A nanobody against a Pseudoalteromonas DUF3617 protein

The surface this nanobody covers is made mainly of two strands and their flanking loops, on a DUF3617 domain-containing protein from Pseudoalteromonas. It offers exposed backbone, some hydrophobic side chains and several glutamates.

The target sequence, which may be one domain of the protein: MRNSVLALLFMGVPGLAMSSTNYIVTVSVKDAVSDRQFPSFVLQSLDQVNTVRSGDCKYTGLLSRQSEQVLVLHGKMSCIYEQGSSHMDMPEFSISDEGGSGSIEMGEEGTDMWKYSVDVKVQDL

The starting nanobody: DVQLVESGGGLVQAGGSLRLSCAASGFTFSDYAMYWGRQAPGKGREWVSGIIWDSRMRAYASSVKGRFTISRDNAKNTLYLQMNNLKPEDTALYYCVKSDSSTKIGLFDDDDDDYWGQGTQVTVSS

The two are predicted to dock like this:
Amino acid sequence: MRNSVLALLFMGVPGLAMSSTNYIVTVSVKDAVSDRQFPSFVLQSLDQVNTVRSGDCKYTGLLSRQSEQVLVLHGKMSCIYEQGSSHMDMPEFSISDEGGSGSIEMGEEGTDMWKYSVDVKVQDL
Amino acid sequence: DVQLVESGGGLVQAGGSLRLSCAASGFTFSDYAMYWGRQAPGKGREWVSGIIWDSRMRAYASSVKGRFTISRDNAKNTLYLQMNNLKPEDTALYYCVKSDSSTKIGLFDDDDDDYWGQGTQVTVSS
């Protein structure tokens, strides 16, 4: 990344150049046999990959900008069990750049039920 | 009573676009999450996309991400689905669905207090 050009621009506007934004992401995945509450992770910039763990599972999240006012959360979960492993690409969440929370519950008759919950808080420092 | 009336379906060639609308009545639209489901012939219902009550969070199935955009207009009690770059596998009956909460945006089969519209047919020819 070219840092020298951006540094000159920020030094010219001291009050604006001091603002920064944290994104606090919290996810959970619940199914019939488990309720996985992952630790929150804090992103100090977009396009950062972060991985958190709950029990035998890990969740990998990437928060990126889709447009001026819209962020997108890309998530993957993988679990390692005694008799195998699982991998799931989570549904994509488009989120206001002001943050938000939501969940998706899925299942078919006579099959596993699962719930994916996402919370994104945006903090200006 | 809750009423959900879908429209905007039709026949379109692959690569084309359609915009679905869902007119809602009989409840306070701005209190509830909404979503779209679809059902292709001979298949089960598939979740497509959902949006929470204030539009701050939206989600898409992996099969439609980057092509479909969900939106809502709470002043008009209307849910929308913009469908671009349509494929033959998008052929289905598309349903507007009222969630039982402000933030649940997905399909739930076992304990479904969600309310479903009649559907609008989308047919994509190759």

Numbering runs sequentially along each chain, with no antibody scheme. Every structure and binding effect here is computed, and none is measured.

At the start, the binder's CDR2 loop lies along the target strand from F93 to S96, while CDR3 follows the strand from G100 to M106. Both make backbone hydrogen bonds, and the binder's framework residues W47, Y60 and K65 add contacts alongside. Each candidate is built from the baseline, the top-ranked design at that point, and compared with it. Edited residues always belong to the binder.

1. With R58->K in CDR2 and F108->Q in CDR3, the candidate ranks about the same. Lysine keeps arginine's backbone hydrogen bond to target S94, which needs no particular side chain. Glutamine still rests against target E105 but loses the ring's contact with M113, at no evident net cost. The baseline is unchanged.

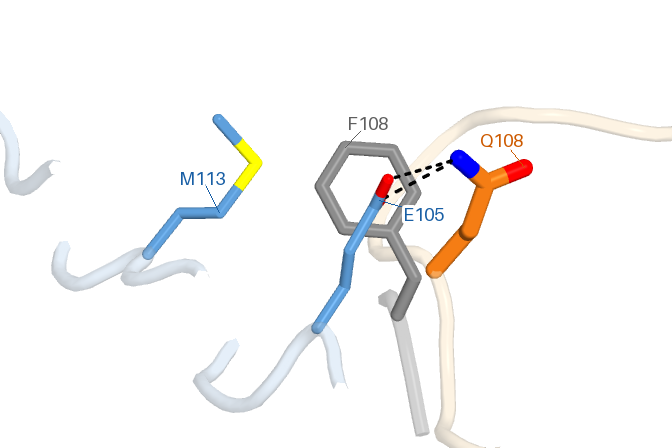
F108->Q near target E105 and M113, with the old side chain gray, the new one orange and target residues blue. The close-ups each come from a single predicted structure, whose polar contacts are dashed; the description keeps to bonds found in a majority of the models.

2. R56->D in CDR2 and I105->F in CDR3 are predicted to diminish binding. In the baseline, R56 hydrogen-bonds to the backbone of target S96 and forms a salt bridge with E98, while I105 leans on target F93 and pairs with the backbone of S103. The candidate cannot be placed reliably. Aspartate may be repelled by E98, or phenylalanine may crowd F93. Neither edit is kept.

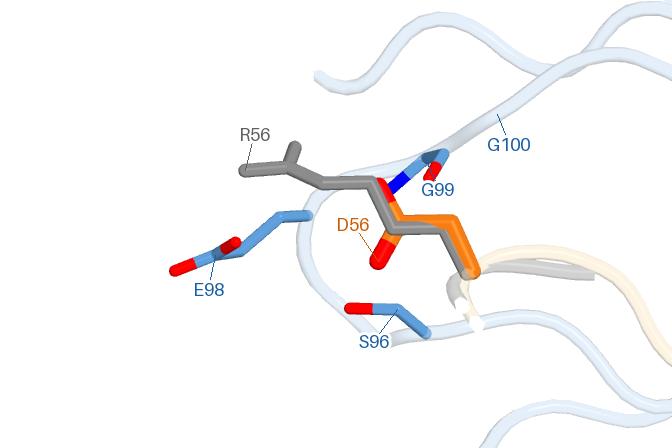
R56->D laid onto the earlier pose, near target S96, E98, G99 and G100.

3. The candidate carrying R58->T and F108->Y ranks better and becomes the baseline. Threonine keeps the backbone bond to target S94, and tyrosine touches target E105 and M113 as phenylalanine did. Binder Y60 loses its backbone bond to target E92. These contacts do not explain the gain, though threonine's general preference for strands could contribute.

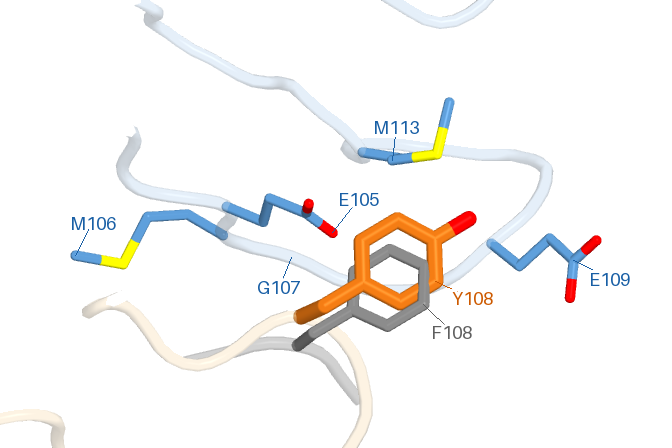
F108->Y among target E105, M106, G107, E109 and M113.

4. R56->W with G106->Y, in CDR3, makes the nanobody far less likely to bind, by the model. R56 lies against target S96 in this baseline, though its salt bridge is absent here, and G106 only grazes target S103, I104 and E105. The candidate's position is uncertain. Either large ring might disrupt the close approach of binder and target backbones, and both are discarded.

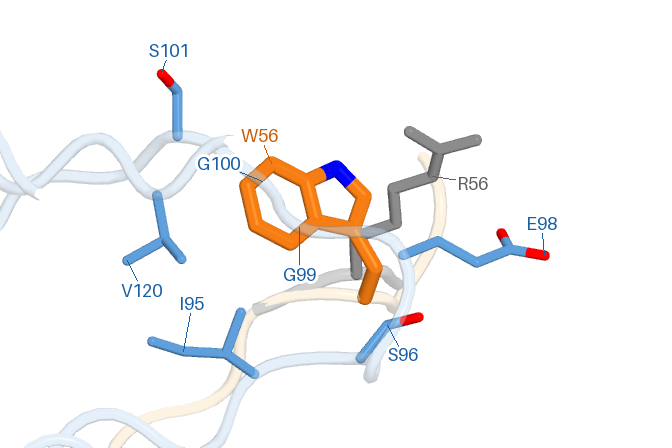
R56->W laid onto the earlier pose, near target I95, S96, E98 and V120.

5. Pairing R56->P with I105->M ranks far worse, so the baseline stays. No dependable arrangement of the complex emerges. Proline lacks a backbone NH and restricts the loop's shape, which could disturb the pairing with target S96. Flexible methionine may also fit against target F93 and I104 less snugly than branched isoleucine.

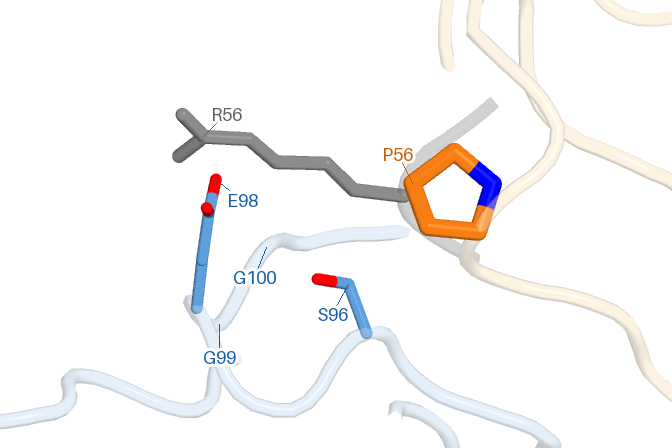
R56->P beside target S96, E98, G99 and G100.

6. A large drop in predicted binding follows R56->T and K104->L, and neither is carried forward. The baseline's K104, in CDR3, rests against target E105, so both edits remove a positive charge near an acidic surface. That is a plausible cause, but the candidate docks too uncertainly to show its new contacts.

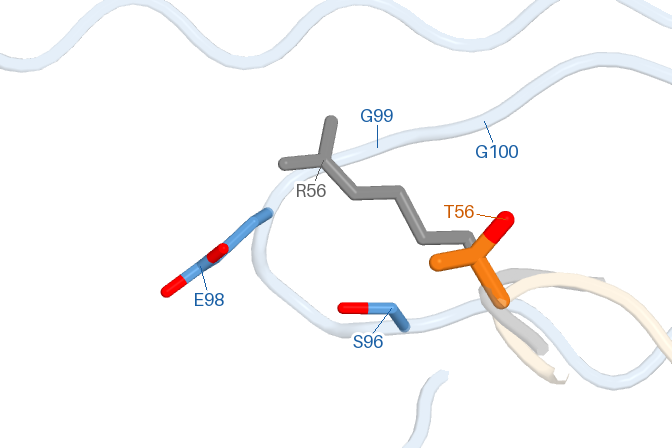
R56->T beside target S96, E98, G99 and G100.

7. R56->H and A59->N, both in CDR2, rank far worse and are dropped. Histidine is shorter than arginine and mostly neutral, so it may be a poor substitute beside target S96 and E98. Asparagine puts a polar amide where alanine's methyl group meets target F93. Both explanations are inferences, as the model finds no convincing placement.

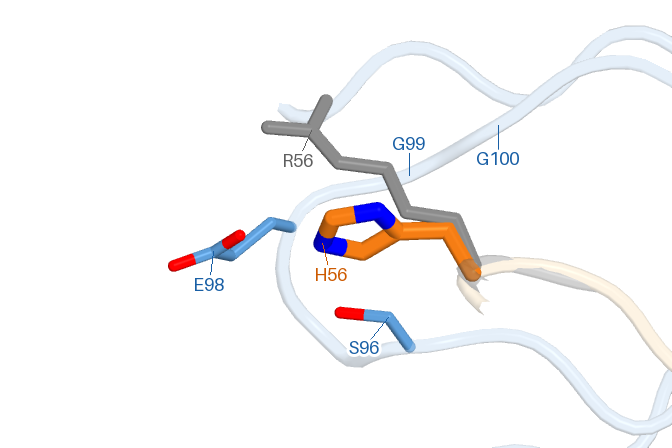
R56->H laid onto the earlier pose, near target S96, E98, G99 and G100.

8. By the model, R56->A with G106->I is much less likely to bind. Alanine removes most of the side chain that lies against target S96, and isoleucine adds bulk where glycine skims target S103 to E105. The resulting complex is poorly defined, and the baseline holds. Every replacement of R56 so far has fared badly, which implicates arginine, although each has come with another edit.

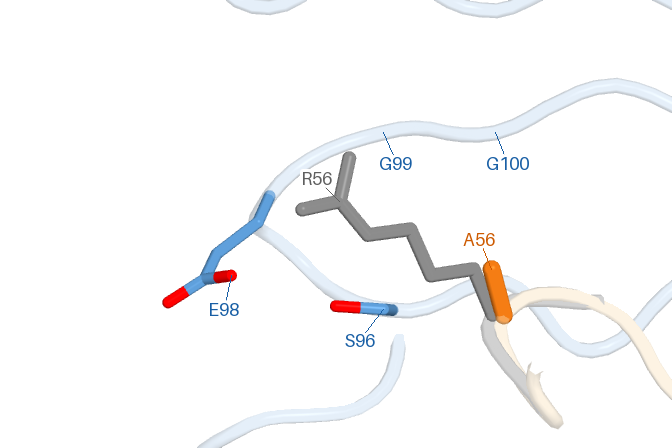
R56->A beside target S96, E98, G99 and G100.

9. The combination of A59->F and L107->N, in CDR3, is predicted to diminish binding sharply and is set aside. In the baseline, A59 touches target F93 and L107 makes a backbone bond to target E105. The new geometry is unreliable. Asparagine could in principle keep that bond, so crowding by the new ring is a reasonable suspect, though unproven.

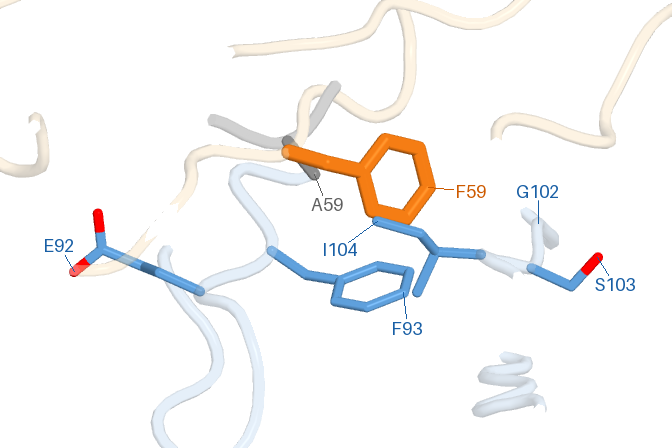
A59->F among target E92, F93, G102, S103 and I104.

10. I52->T in CDR2 and Y108->F, which restores the starting residue, rank far better and give a new baseline. Threonine, like isoleucine, only brushes target S101 and G102. Phenylalanine lightly meets target E105, M106 and G107, where tyrosine sat more firmly against E105 and M113. The contacts leave so large a gain unexplained, and neither edit can claim it alone.

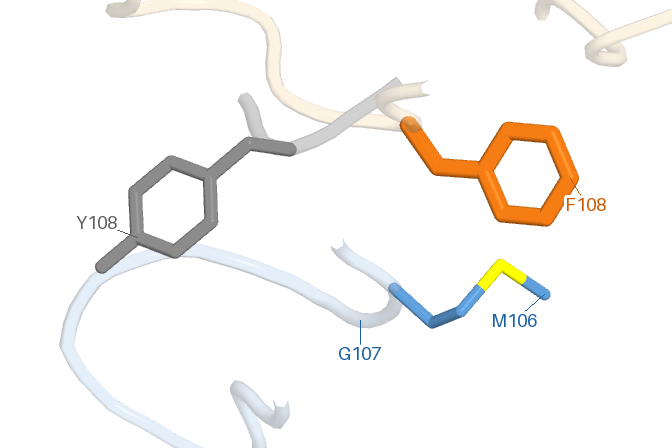
Y108->F near target M106 and G107, with the old binder laid onto the new pose.

11. With M57->E and A59->G in CDR2, the candidate ranks far worse, leaving the baseline in place. M57 nestles among target F93, I95, G100, S101 and V118, a largely nonpolar patch where burying a charge should be costly. Glycine removes the methyl group facing F93 and loosens the backbone. Either could explain why no trustworthy complex appears.

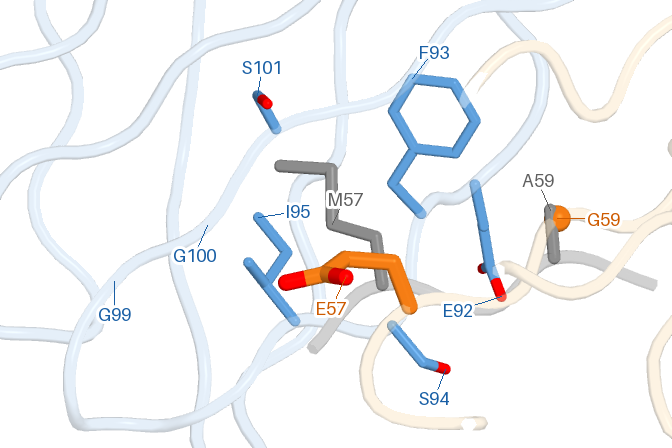
M57->E and A59->G near target F93, S94, I95, G100 and S101.

12. R56->P together with K104->L is predicted to weaken binding greatly, and both are rejected. In this baseline, R56 lies along target S96, G99 and G100 and again forms the salt bridge with E98, while K104 meets target E105. The candidate has no well-defined placement, consistent with the earlier results for removing these positive charges.

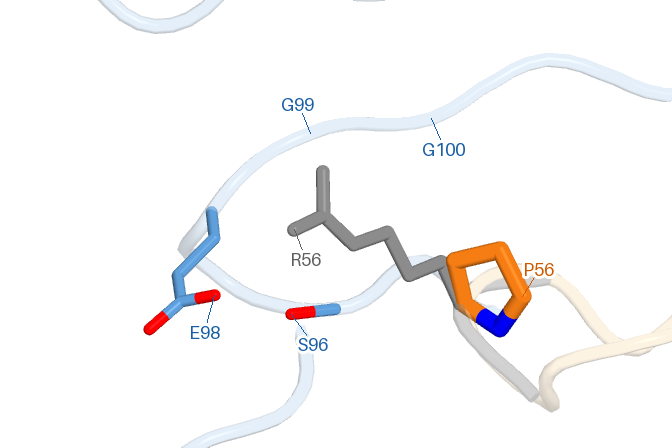
R56->P near target S96, E98, G99 and G100.

13. The edits T58->L and G106->H rank far worse and are not retained. Leucine keeps the backbone bond to target S94 and adds side-chain contact there. Histidine keeps glycine's backbone bond to target E105, adds a hydrogen bond to that residue's backbone, and presses against I104 and M106. The extra contacts do not account for the loss. Since tyrosine and isoleucine at 106 also accompany large drops, the loop may need glycine's small size or backbone freedom.

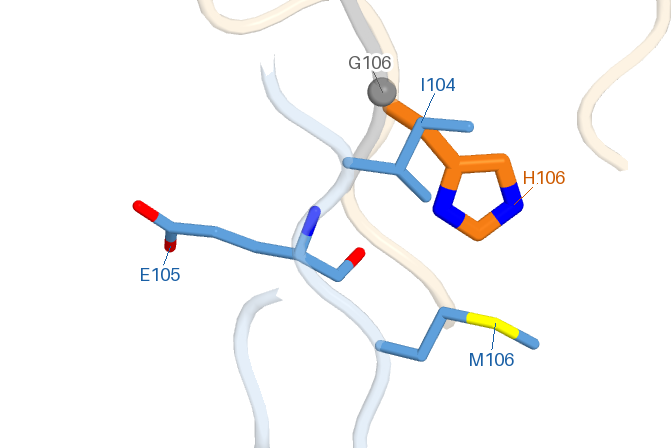
G106->H against target I104, E105 and M106.

14. M57->V and D109->H, in CDR3, are predicted to boost binding, and this candidate takes over as the baseline. Valine gives up target V118 but still meets F93, I95, G100 and S101. Where aspartate only grazed target M113, histidine rests against it and hydrogen-bonds to E105. Binder F108 also gains a backbone bond to E105. Removing a negative charge near glutamates may help, as may valine's liking for strands, but their shares cannot be separated.

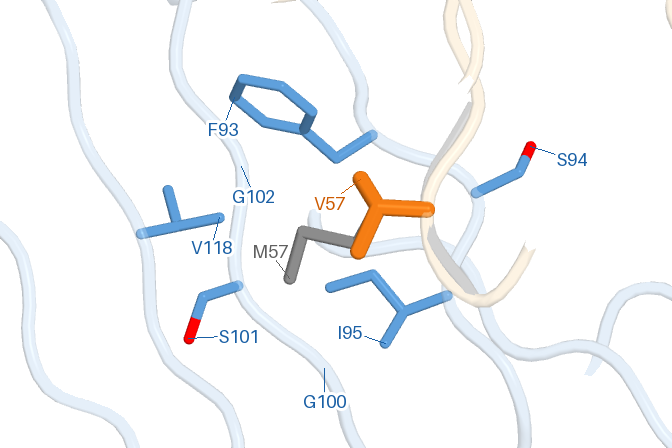
M57->V among target F93, I95, G100, S101 and V118.

15. F108->Y and D110->G, both in CDR3, leave predicted binding essentially unchanged. Tyrosine loses the backbone bond to target E105 and only skims G107 and M113. Glycine removes a negative charge close to target E109 and makes no lasting contact. The effects may cancel, or both may be small. The baseline stands.

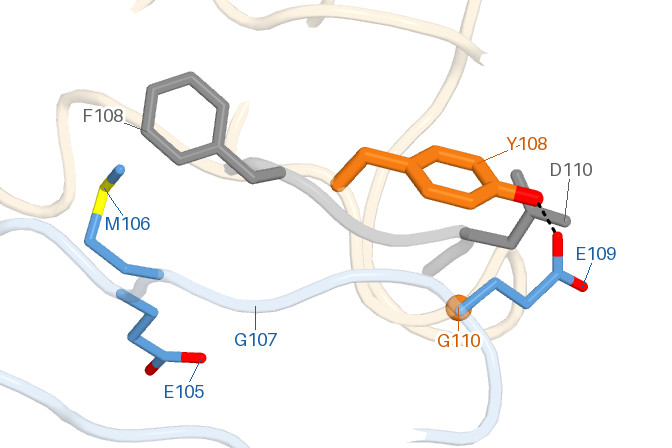
F108->Y and D110->G near target E105, M106, G107 and E109.

16. A candidate with L107->F and D110->P is about as likely to bind as the baseline, by the model, and does not replace it. Phenylalanine lies against target E105 just as leucine does. Proline removes the like-charge pairing with target E109 without finding a steady partner. Again, relieving that apparent repulsion brings no net benefit.

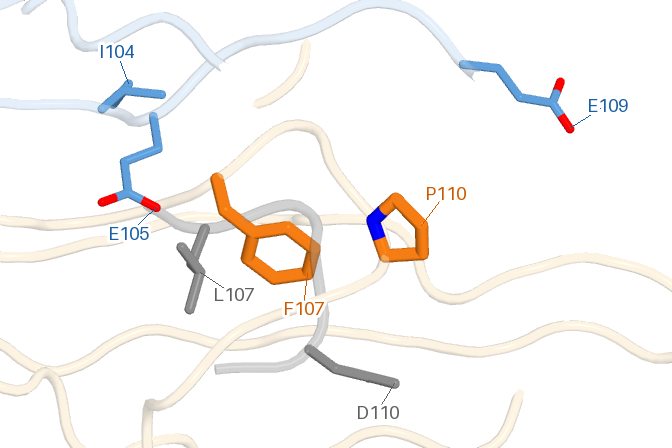
L107->F and D110->P near target I104, E105 and E109.

17. T58->I with A59->V ranks level with the baseline, which is retained. Isoleucine preserves the backbone bond to target S94, and valine still touches F93. Binder V57 gains contact with target G102, while I105 loses F93 and F108 loses its backbone bond to E105. Position 59 thus seems able to take a slightly larger nonpolar group, with some rearrangement nearby.

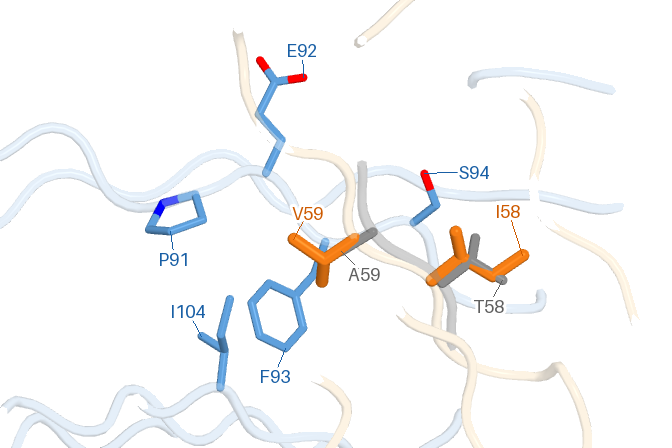
A59->V and T58->I near target P91, E92, F93, S94 and I104.

The best design overall is candidate 14, which carries I52->T, M57->V, R58->T and D109->H. It ranks far better than the start, and its interface is predicted with confidence.

Its sequence: DVQLVESGGGLVQAGGSLRLSCAASGFTFSDYAMYWGRQAPGKGREWVSGITWDSRVTAYASSVKGRFTISRDNAKNTLYLQMNNLKPEDTALYYCVKSDSSTKIGLFHDDDDDYWGQGTQVTVSS

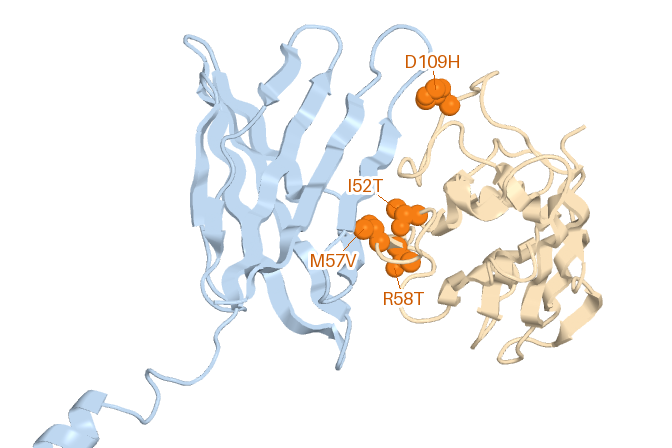
The final complex, with the target pale blue, the binder pale orange and side chains that differ from the start as orange spheres.

The predictions favor a binder that pairs backbone with backbone along both target strands. In CDR2, R56 and T58 bond to target S96 and S94. In CDR3, T103 and I105 bond to target S103, and G106 and F108 to E105. From the framework, W47 rests on target I104 and K65 forms a salt bridge with E92.

Around target F93 and I95, the favored side chains are nonpolar and modest in size: valine or methionine at binder position 57, alanine or valine at 59, and isoleucine at 105. Facing the glutamates, the model prefers designs with R56 near target E98, and K104 and H109 near E105. The top designs also have threonine at 52, for reasons the contacts do not reveal. Positions 58, 108 and 110 accept varied side chains, and 107 takes leucine or phenylalanine.

The edits to avoid, on these predictions, are replacing R56, adding bulk at G106, swapping K104 for leucine, putting a charge at 57, and using glycine, asparagine or phenylalanine at 59. Since all edits come in pairs, these warnings are inferences, best supported at 56 and 106, where different replacements repeatedly accompany a loss.